# A nanobody against a Terrabacteria pathogenicity locus protein

The target was the Pathogenicity locus protein from the Terrabacteria group.

Target sequence: MKSELTKIPGIGNNMAEHLIKAGYPTIESLKGKSPDDVYAADCAAQGVIVDRCALYCYRLALHYADHGGQLPPNKQNWWDWKG

Starting nanobody, numbered sequentially along the chain: QLQLVESGGGLVQAGGSMRLSCAASGSISTDLMGWHRQAPGKQRELVAAILLDYTYYDDSVKGRFTISRDNTKNTVYLQMNSLKVEDTAVYYCARATRSDERYYYWGQGTQVTVSS

Modelled complex:
């Protein structure tokens, strides 16, 4: 089964499973959340410090969730969310 | 040099309780700390983890096990209630810190045996 989370740019099946395990199974569940908190929850759920690029993906994902699927024109890819 | 020392394991009857401790030689306040277990012939599996105020529990232990941390004693605990025979395993404390290189530190393990 393919999660709705994979609609988010940069979120594939693996990252969607990370989010579900961390307690964020839907796009709705991401609304109003902090990317640092989501990243910390992911690390706890995985039992490892997850690659930093996951944090950048979560920054994008939370903006996506909070803005009806819209992203800034200059920040359409996860690597645009490093800074 | 960081060291992790587990204690508190032993033999317990099904339905009983036990608390494991993991003493670290240095500060753990910002580290990912976890408990893993390995039953004979099986792969080591994550049981519970804590990072800052975020906790995770494997579905098989939710509602029965509680991970906690005492930063002043640099110690992580696993409170295990309503123990089942299938909880029998060697329990390992683990620590990970963020750096340019990821580091995993493991204790020697402590045996937990649950008898019916």
């Amino acid at each position: 089964m393919k999660s709705e989370l994979t609609k988010i740019p940069g979120i594939g099946n693996n990252m969607a499973e990370h989010l579900i395990k961390a307690g964020y199974p839907t796009i709705e569940s991401l609304k109003g959340k902090s990317p640092d908190d989501v990243y910390a929850a992911d690390c706890a759920a995985q039992g490892v410090i997850v690659d930093r690029c996951a944090l950048y993906c979560y920054r994008l994902a939370l903006h996506y969730a909070d803005h009806g699927g819209q992203l800034p024109p200059n920040k359409q890819n996860w690597w645009d969310w490093k800074g | 040099q960081l060291q992790l020392v587990e204690s508190g394991g032993g033999l317990v009857q099904a339905g009983g309780s036990m608390r494991l401790s993991c003493a670290a030689s240095g500060s753990i306040s910002t580290d990912l700390m976890g408990w893993h277990r390995q039953a004979p012939g099986k792969q080591r599996e994550l049981v519970a983890a804590i990072l800052l105020d975020y906790t995770y529990y494997d579905d098989s232990v939710k509602g029965r096990f509680t991970i906690s941390r005492d930063n002043t004693k640099n110690t992580v605990y696993l409170q295990m209630n309503s123990l089942k025979v299938e909880d029998t395993a060697v329990y390992y404390c683990a620590r990970a810190t963020r750096s340019d290189e990821r580091y995993y530190y493991w204790g020697q393990g402590t045996q937990v045996t649950v008898s019916s």

All structures and binding effects described here were predicted by computation, not measured.

## CDR1 and CDR2 at the target's helix and loop

The first mutant carried L32F in CDR1, replacing a leucine that lay against target residues C43, G47, V48 and I49. Computed binding went down sharply, and the starting design remained the running best. The mutant could not be placed reliably on the target. A rigid phenyl ring may have been too bulky for the space that leucine filled.

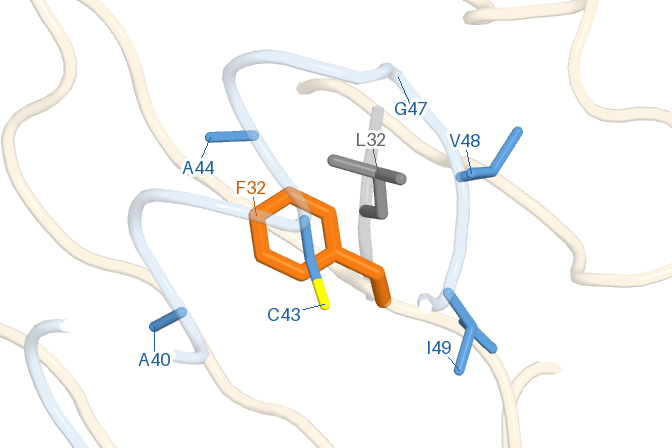
L32F beside target C43, G47, V48 and I49, with the old side chain in gray, the new one in orange and target residues in blue. These views use one predicted model apiece and draw its polar contacts as dashes; only those that persist from model to model count as bonds in the text.

Y54F removed the hydroxyl from a CDR2 tyrosine that rested on target D37, A40 and A41 and formed a hydrogen bond with D37. The mutation was expected to enhance affinity, and this mutant became the running best. F54 kept the same neighbors without the hydrogen bond. That bond may not have repaid the cost of stripping water from the hydroxyl and carboxylate, whereas a plain ring suited the alanine methyl groups.

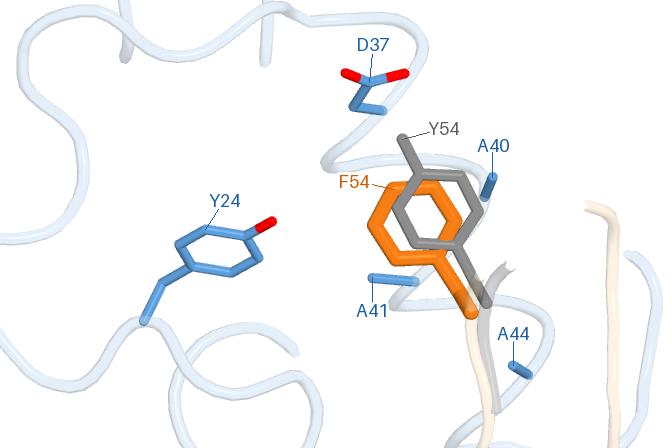
Y54F with target D37, A40 and A41.

## CDR3 and the CDR2 contact patch

The next mutant combined L51I, A96V and E101G. In the binder, L51 had contacted target A40 and C43, A96 had grazed target I49, and E101 had no lasting partner. Computed binding went down, and none of the mutations was kept. I51 exchanged target C43 for A44, V96 brushed G47 and I49, and G101 brushed I49, while the binder's framework L46 lost its contact with target G47. The packing had apparently shifted, but no single mutation could be held responsible.

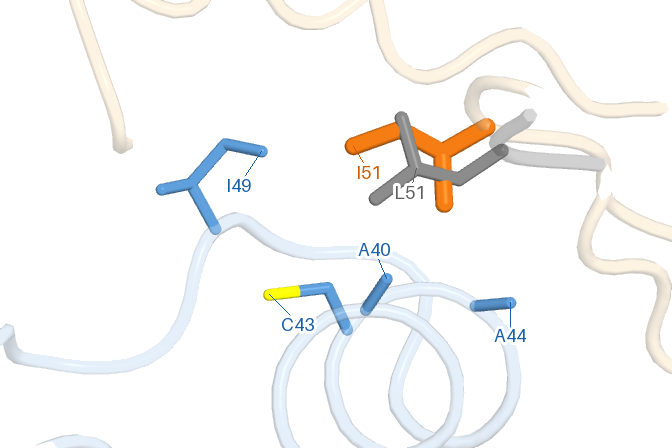
L51I with target A40, C43, A44 and I49.

Y104W enlarged a CDR3 aromatic residue that leaned on target V48. This was expected to reduce affinity greatly, and the tyrosine stayed. No dependable complex emerged, perhaps because the wider indole could not fit beside the target loop.

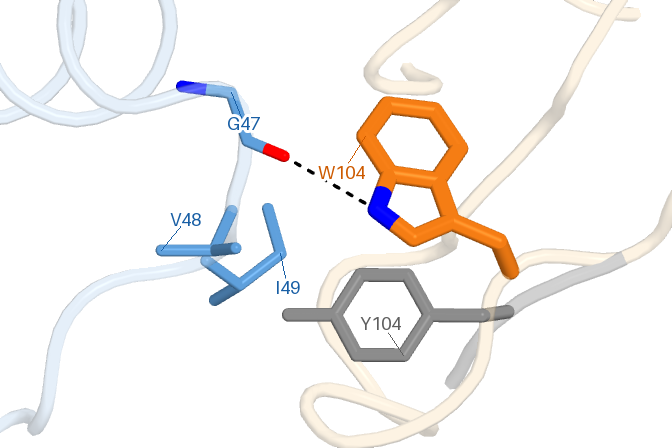
Y104W beside target G47, V48 and I49.

F54Y returned the hydroxyl to the ring lying over target D37, A40 and A41, and came with T55A and D100Y at positions lacking steady contacts. Computed binding fell, leaving the running best unchanged. Y54 regained its hydrogen bond to target D37, while A55 and Y100 found no regular partners. The loss agreed with the earlier preference for phenylalanine, although the other mutations could have contributed.

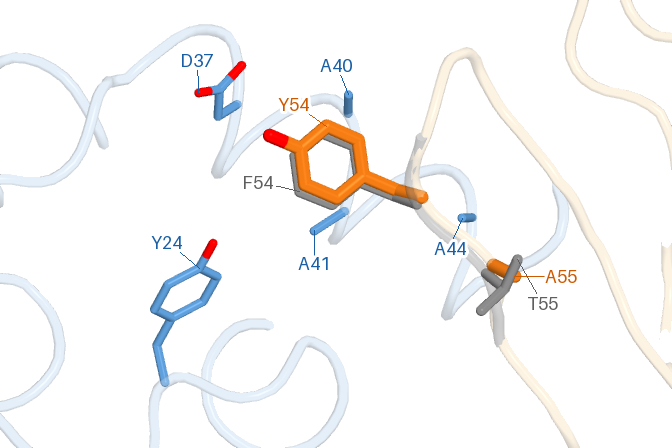
F54Y and T55A with target D37, A40 and A41.

Another mutant joined F54Y to Y56T and R98V. Binder F54 had covered target D37, A40 and A41, Y56 had lain against K21, A44 and A45, and R98 had just reached I49. A large drop in computed binding followed, and the mutant was set aside with its binding geometry uncertain. Loss of the broad Y56 ring was one possible cause, but it could not be separated from the other changes.

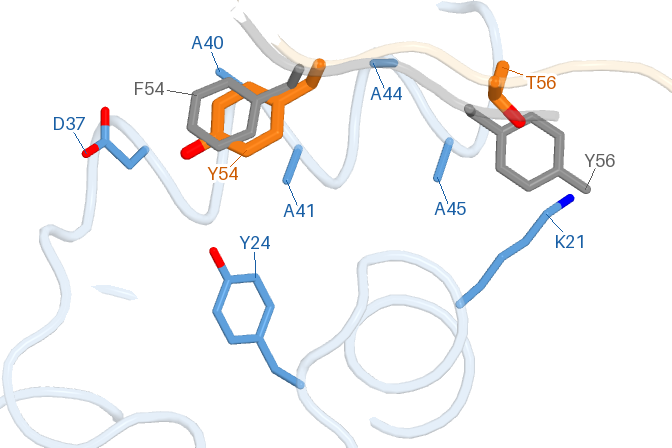
F54Y and Y56T with target K21, D37, A40, A41, A44 and A45.

## The rim of the interface

T30D placed a negative charge in CDR1, where threonine had made no persistent contact with the target. It was expected to reduce affinity and was not retained. D30 made no such contact either, so the contacts did not explain the result.

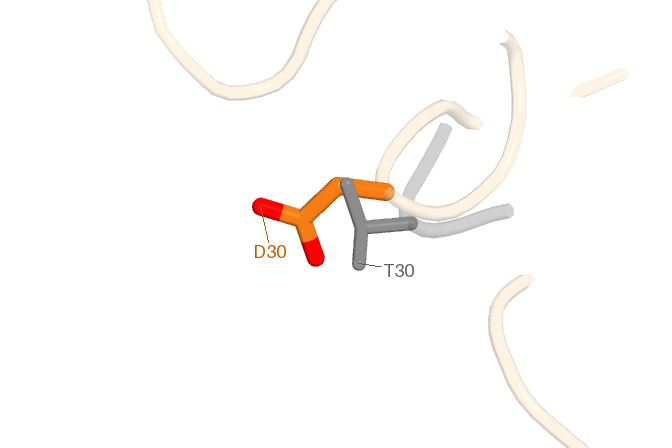
T30D, with no target residue near enough to be drawn.

E101G, now tested alone, removed a CDR3 side chain that had no regular target partner. Computed binding went down, so the glutamate stayed. G101 only skimmed target I49. Because glycine allows more backbone conformations, it may have loosened CDR3 and raised the cost of ordering the loop.

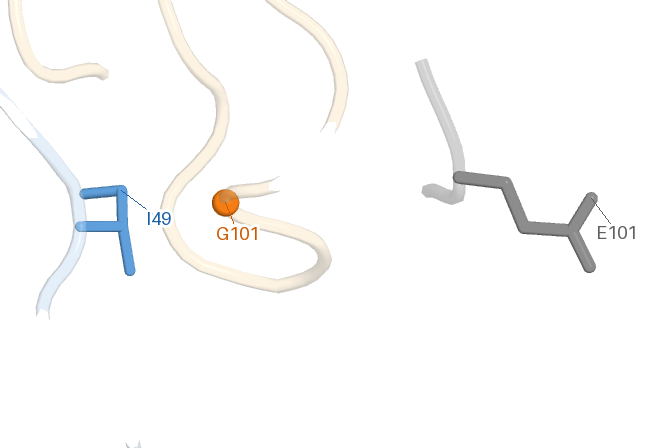
E101G near target I49, with the old binder superimposed on the new pose.

Y56I put a branched aliphatic side chain in place of the ring that met target K21, A44 and A45. The expected reduction in affinity was large, and the mutation was dropped. No trustworthy arrangement of the partners was found. Hydrophobic character alone was evidently insufficient here, and branching next to the backbone, shared by isoleucine and threonine, may have fitted poorly.

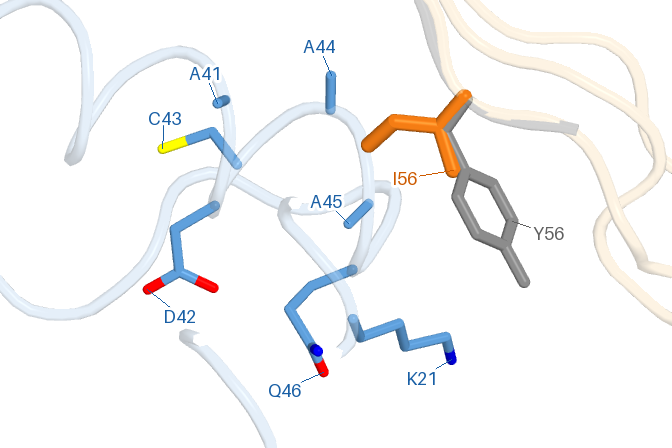
Y56I overlaid on the earlier design's pose, with target K21, A44 and A45.

Y104R exchanged the tyrosine resting on target V48 for a flexible, positively charged residue. Computed binding was essentially unchanged, and the running best kept its tyrosine. R104 made only glancing contact with target G47 and V48, suggesting that close aromatic packing at this position was dispensable.

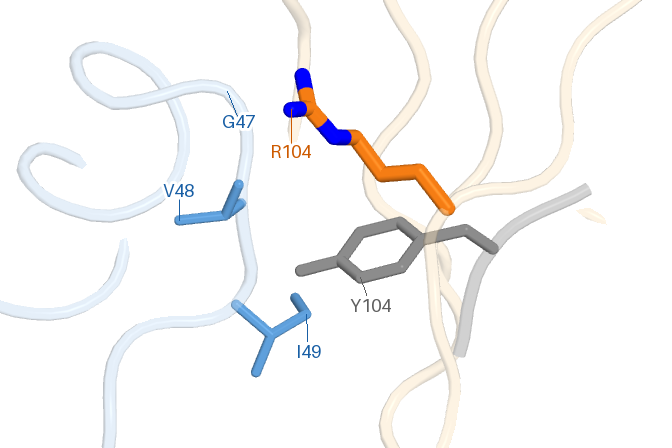
Y104R beside target G47, V48 and I49.

## The three CDRs across the binding face

L32F, L51Y and F54L were introduced together. Binder L32 had contacted target G47, V48 and I49, L51 had met A40 and C43, and F54 had covered D37, A40 and A41. Computed binding fell steeply, and the mutant was discarded. Its contacts could not be assigned with confidence. L32F had caused a similar loss alone and might have sufficed, so little could be inferred about the other two mutations.

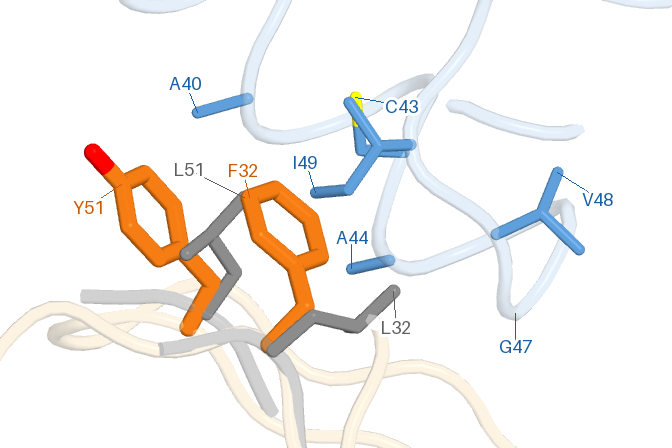
L32F and L51Y overlaid on the earlier design's pose, with target A40, C43, G47, V48 and I49.

The combination of F54Y, Y56T and Y104T altered three aromatic residues. F54 had lain over target D37, A40 and A41, Y56 against K21, A44 and A45, and Y104 against V48. Together the mutations were expected to reduce affinity severely, and none was carried forward. The complex could not be modelled reliably. This mutant shared F54Y and Y56T with an earlier one that fared as poorly, which cast suspicion on that pair.

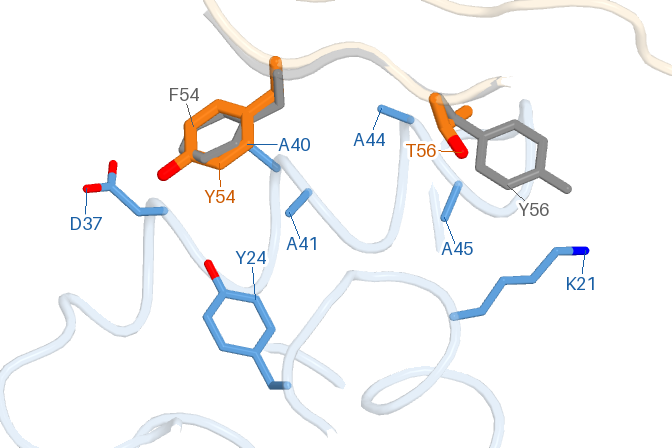
F54Y and Y56T overlaid on the earlier design's pose, with target K21, D37, A40, A41, A44 and A45.

Within CDR3, A96T, E101S and Y104W changed an alanine that grazed target I49, a glutamate without a steady partner and the tyrosine on target V48. Computed binding went far down, and the running best stood. The nanobody had no well-defined position on the target. Tryptophan was a plausible cause, given its effect alone, and the roles of T96 and S101 remained unresolved.

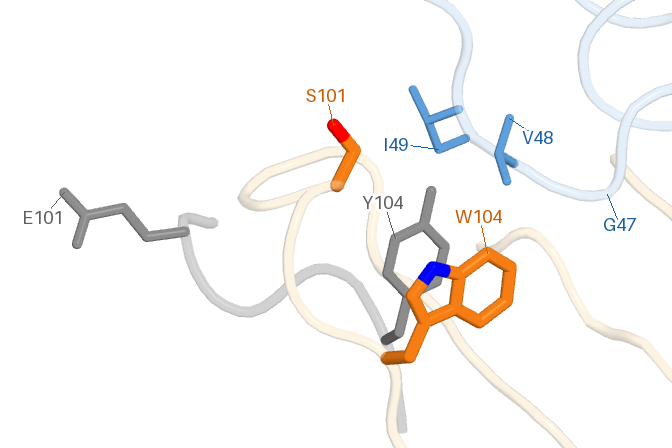
Y104W and E101S with target G47, V48 and I49.

L32W enlarged the leucine beside target G47, V48 and I49. In the same mutant, L51T and F54N put smaller polar groups where leucine had met target A40 and C43 and phenylalanine had met D37, A40 and A41. This set was expected to reduce affinity greatly and was rejected. No credible binding geometry was obtained. Crowding at the loop and loss of nonpolar contact with the helix could both have contributed.

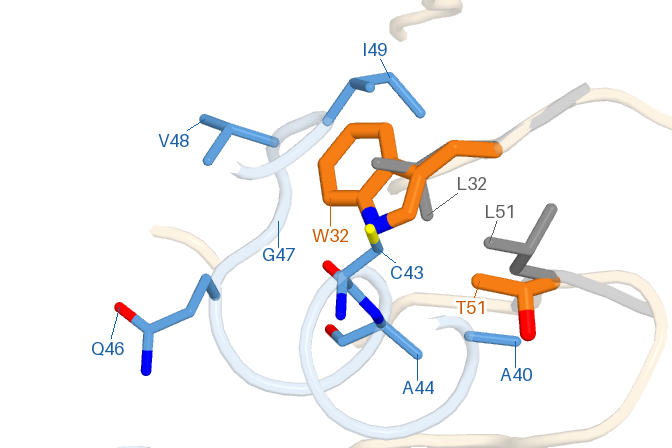
L32W and L51T overlaid on the earlier design's pose, with target A40, C43, G47, V48 and I49.

L51F, Y56G and Y104T enlarged one side chain and shrank two. Binder L51 had touched target A40 and C43, Y56 had touched K21, A44 and A45, and Y104 had touched V48. Computed binding went up, and all three mutations entered the running best. F51 kept target A40 and C43 and also reached A44 and I49, spanning helix and loop. G56 only brushed A44 and A45, and T104 had no lasting contact.

The wider reach of F51 offered a likely explanation, although this mutant did not isolate it. Neither tyrosine was indispensable in this setting. Glycine at position 56 may have let CDR2 settle against the helix in a way that the branched replacements had not.

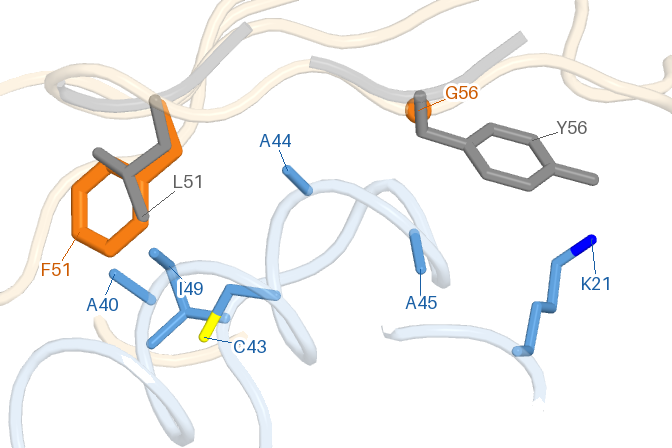
L51F and Y56G with target K21, A40, C43, A44, A45 and I49.

## Side chains around target I49

A96V added two methyl groups to the CDR3 residue that lightly touched target I49. It was expected to enhance affinity and was adopted into the running best. V96 now sat firmly against I49, probably filling a small gap with nonpolar surface. The same mutation had earlier accompanied a loss, when L51I and E101G may have masked its benefit or the surrounding residues may have suited it less.

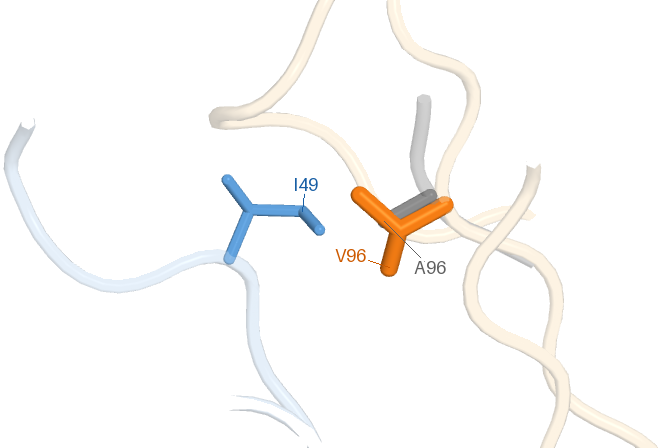
A96V beside target I49.

V96Y replaced that valine, in contact with target I49, with a phenolic ring. Computed binding dropped sharply, and valine was retained. The mutant's placement was too uncertain to reveal new contacts. A space that accommodated valine was probably too small for tyrosine.

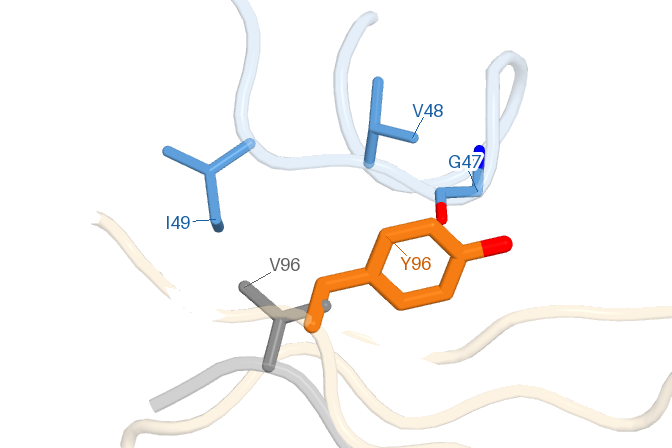
V96Y overlaid on the earlier design's pose, with target G47, V48 and I49.

F51I substituted isoleucine for the ring spanning target A40, C43, A44 and I49. The mutation was expected to reduce affinity substantially, so phenylalanine stayed. Of those partners, I51 held only A44. This single change supported the inference that the ring's reach mattered, since a shorter, branched side chain no longer linked helix and loop.

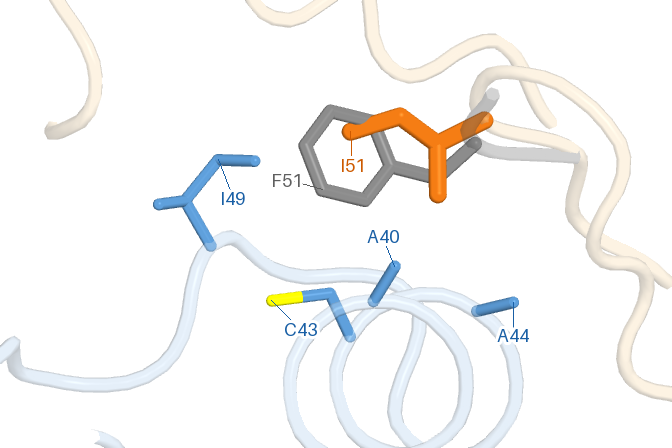
F51I with target A40, C43, A44 and I49.

## The interface as a whole

The overall best design carried L51F, Y54F, Y56G, A96V and Y104T. Its computed binding was far above that of the starting nanobody, and its interface was predicted with confidence.

Final sequence: QLQLVESGGGLVQAGGSMRLSCAASGSISTDLMGWHRQAPGKQRELVAAIFLDFTGYDDSVKGRFTISRDNTKNTVYLQMNSLKVEDTAVYYCARVTRSDERYTYWGQGTQVTVSS

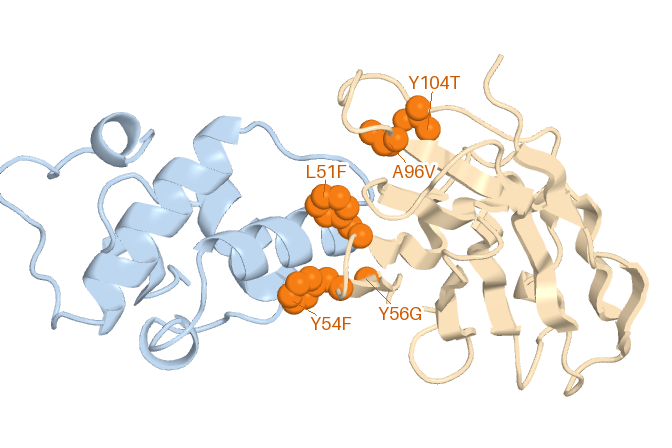
The final complex, with the target in pale blue, the binder in pale orange and side chains that differ from the start as orange spheres.

The predictions favored closely fitted nonpolar side chains over the target's alanine-rich helix and adjoining loop. In the binder's CDR2, phenylalanine did best at position 51, where it bridged target A40, C43, A44 and I49. It also did best at position 54, over target D37, A40 and A41, even though tyrosine offered a hydrogen bond there.

At the target loop, the predictions favored aliphatic residues of moderate size: binder L32 against C43, G47, V48 and I49, and binder V96 against I49. Binder E101 also contacted target I49 in the final complex, and glutamate had earlier been preferred to glycine there. Two framework residues that were never varied completed the surface, with binder L46 on target Q46 and G47, and binder A49 on target A44.

The predictions disfavored aromatic bulk at binder positions 32 and 96, isoleucine at 51 or 56, tryptophan at 104 and aspartate at 30. Threonine at 56 appeared only in combinations that fared poorly, whereas glycine at 56 and threonine at 104 were accommodated together with F51. Computed binding was highest with phenyl rings on the helix and compact hydrophobic side chains against the loop.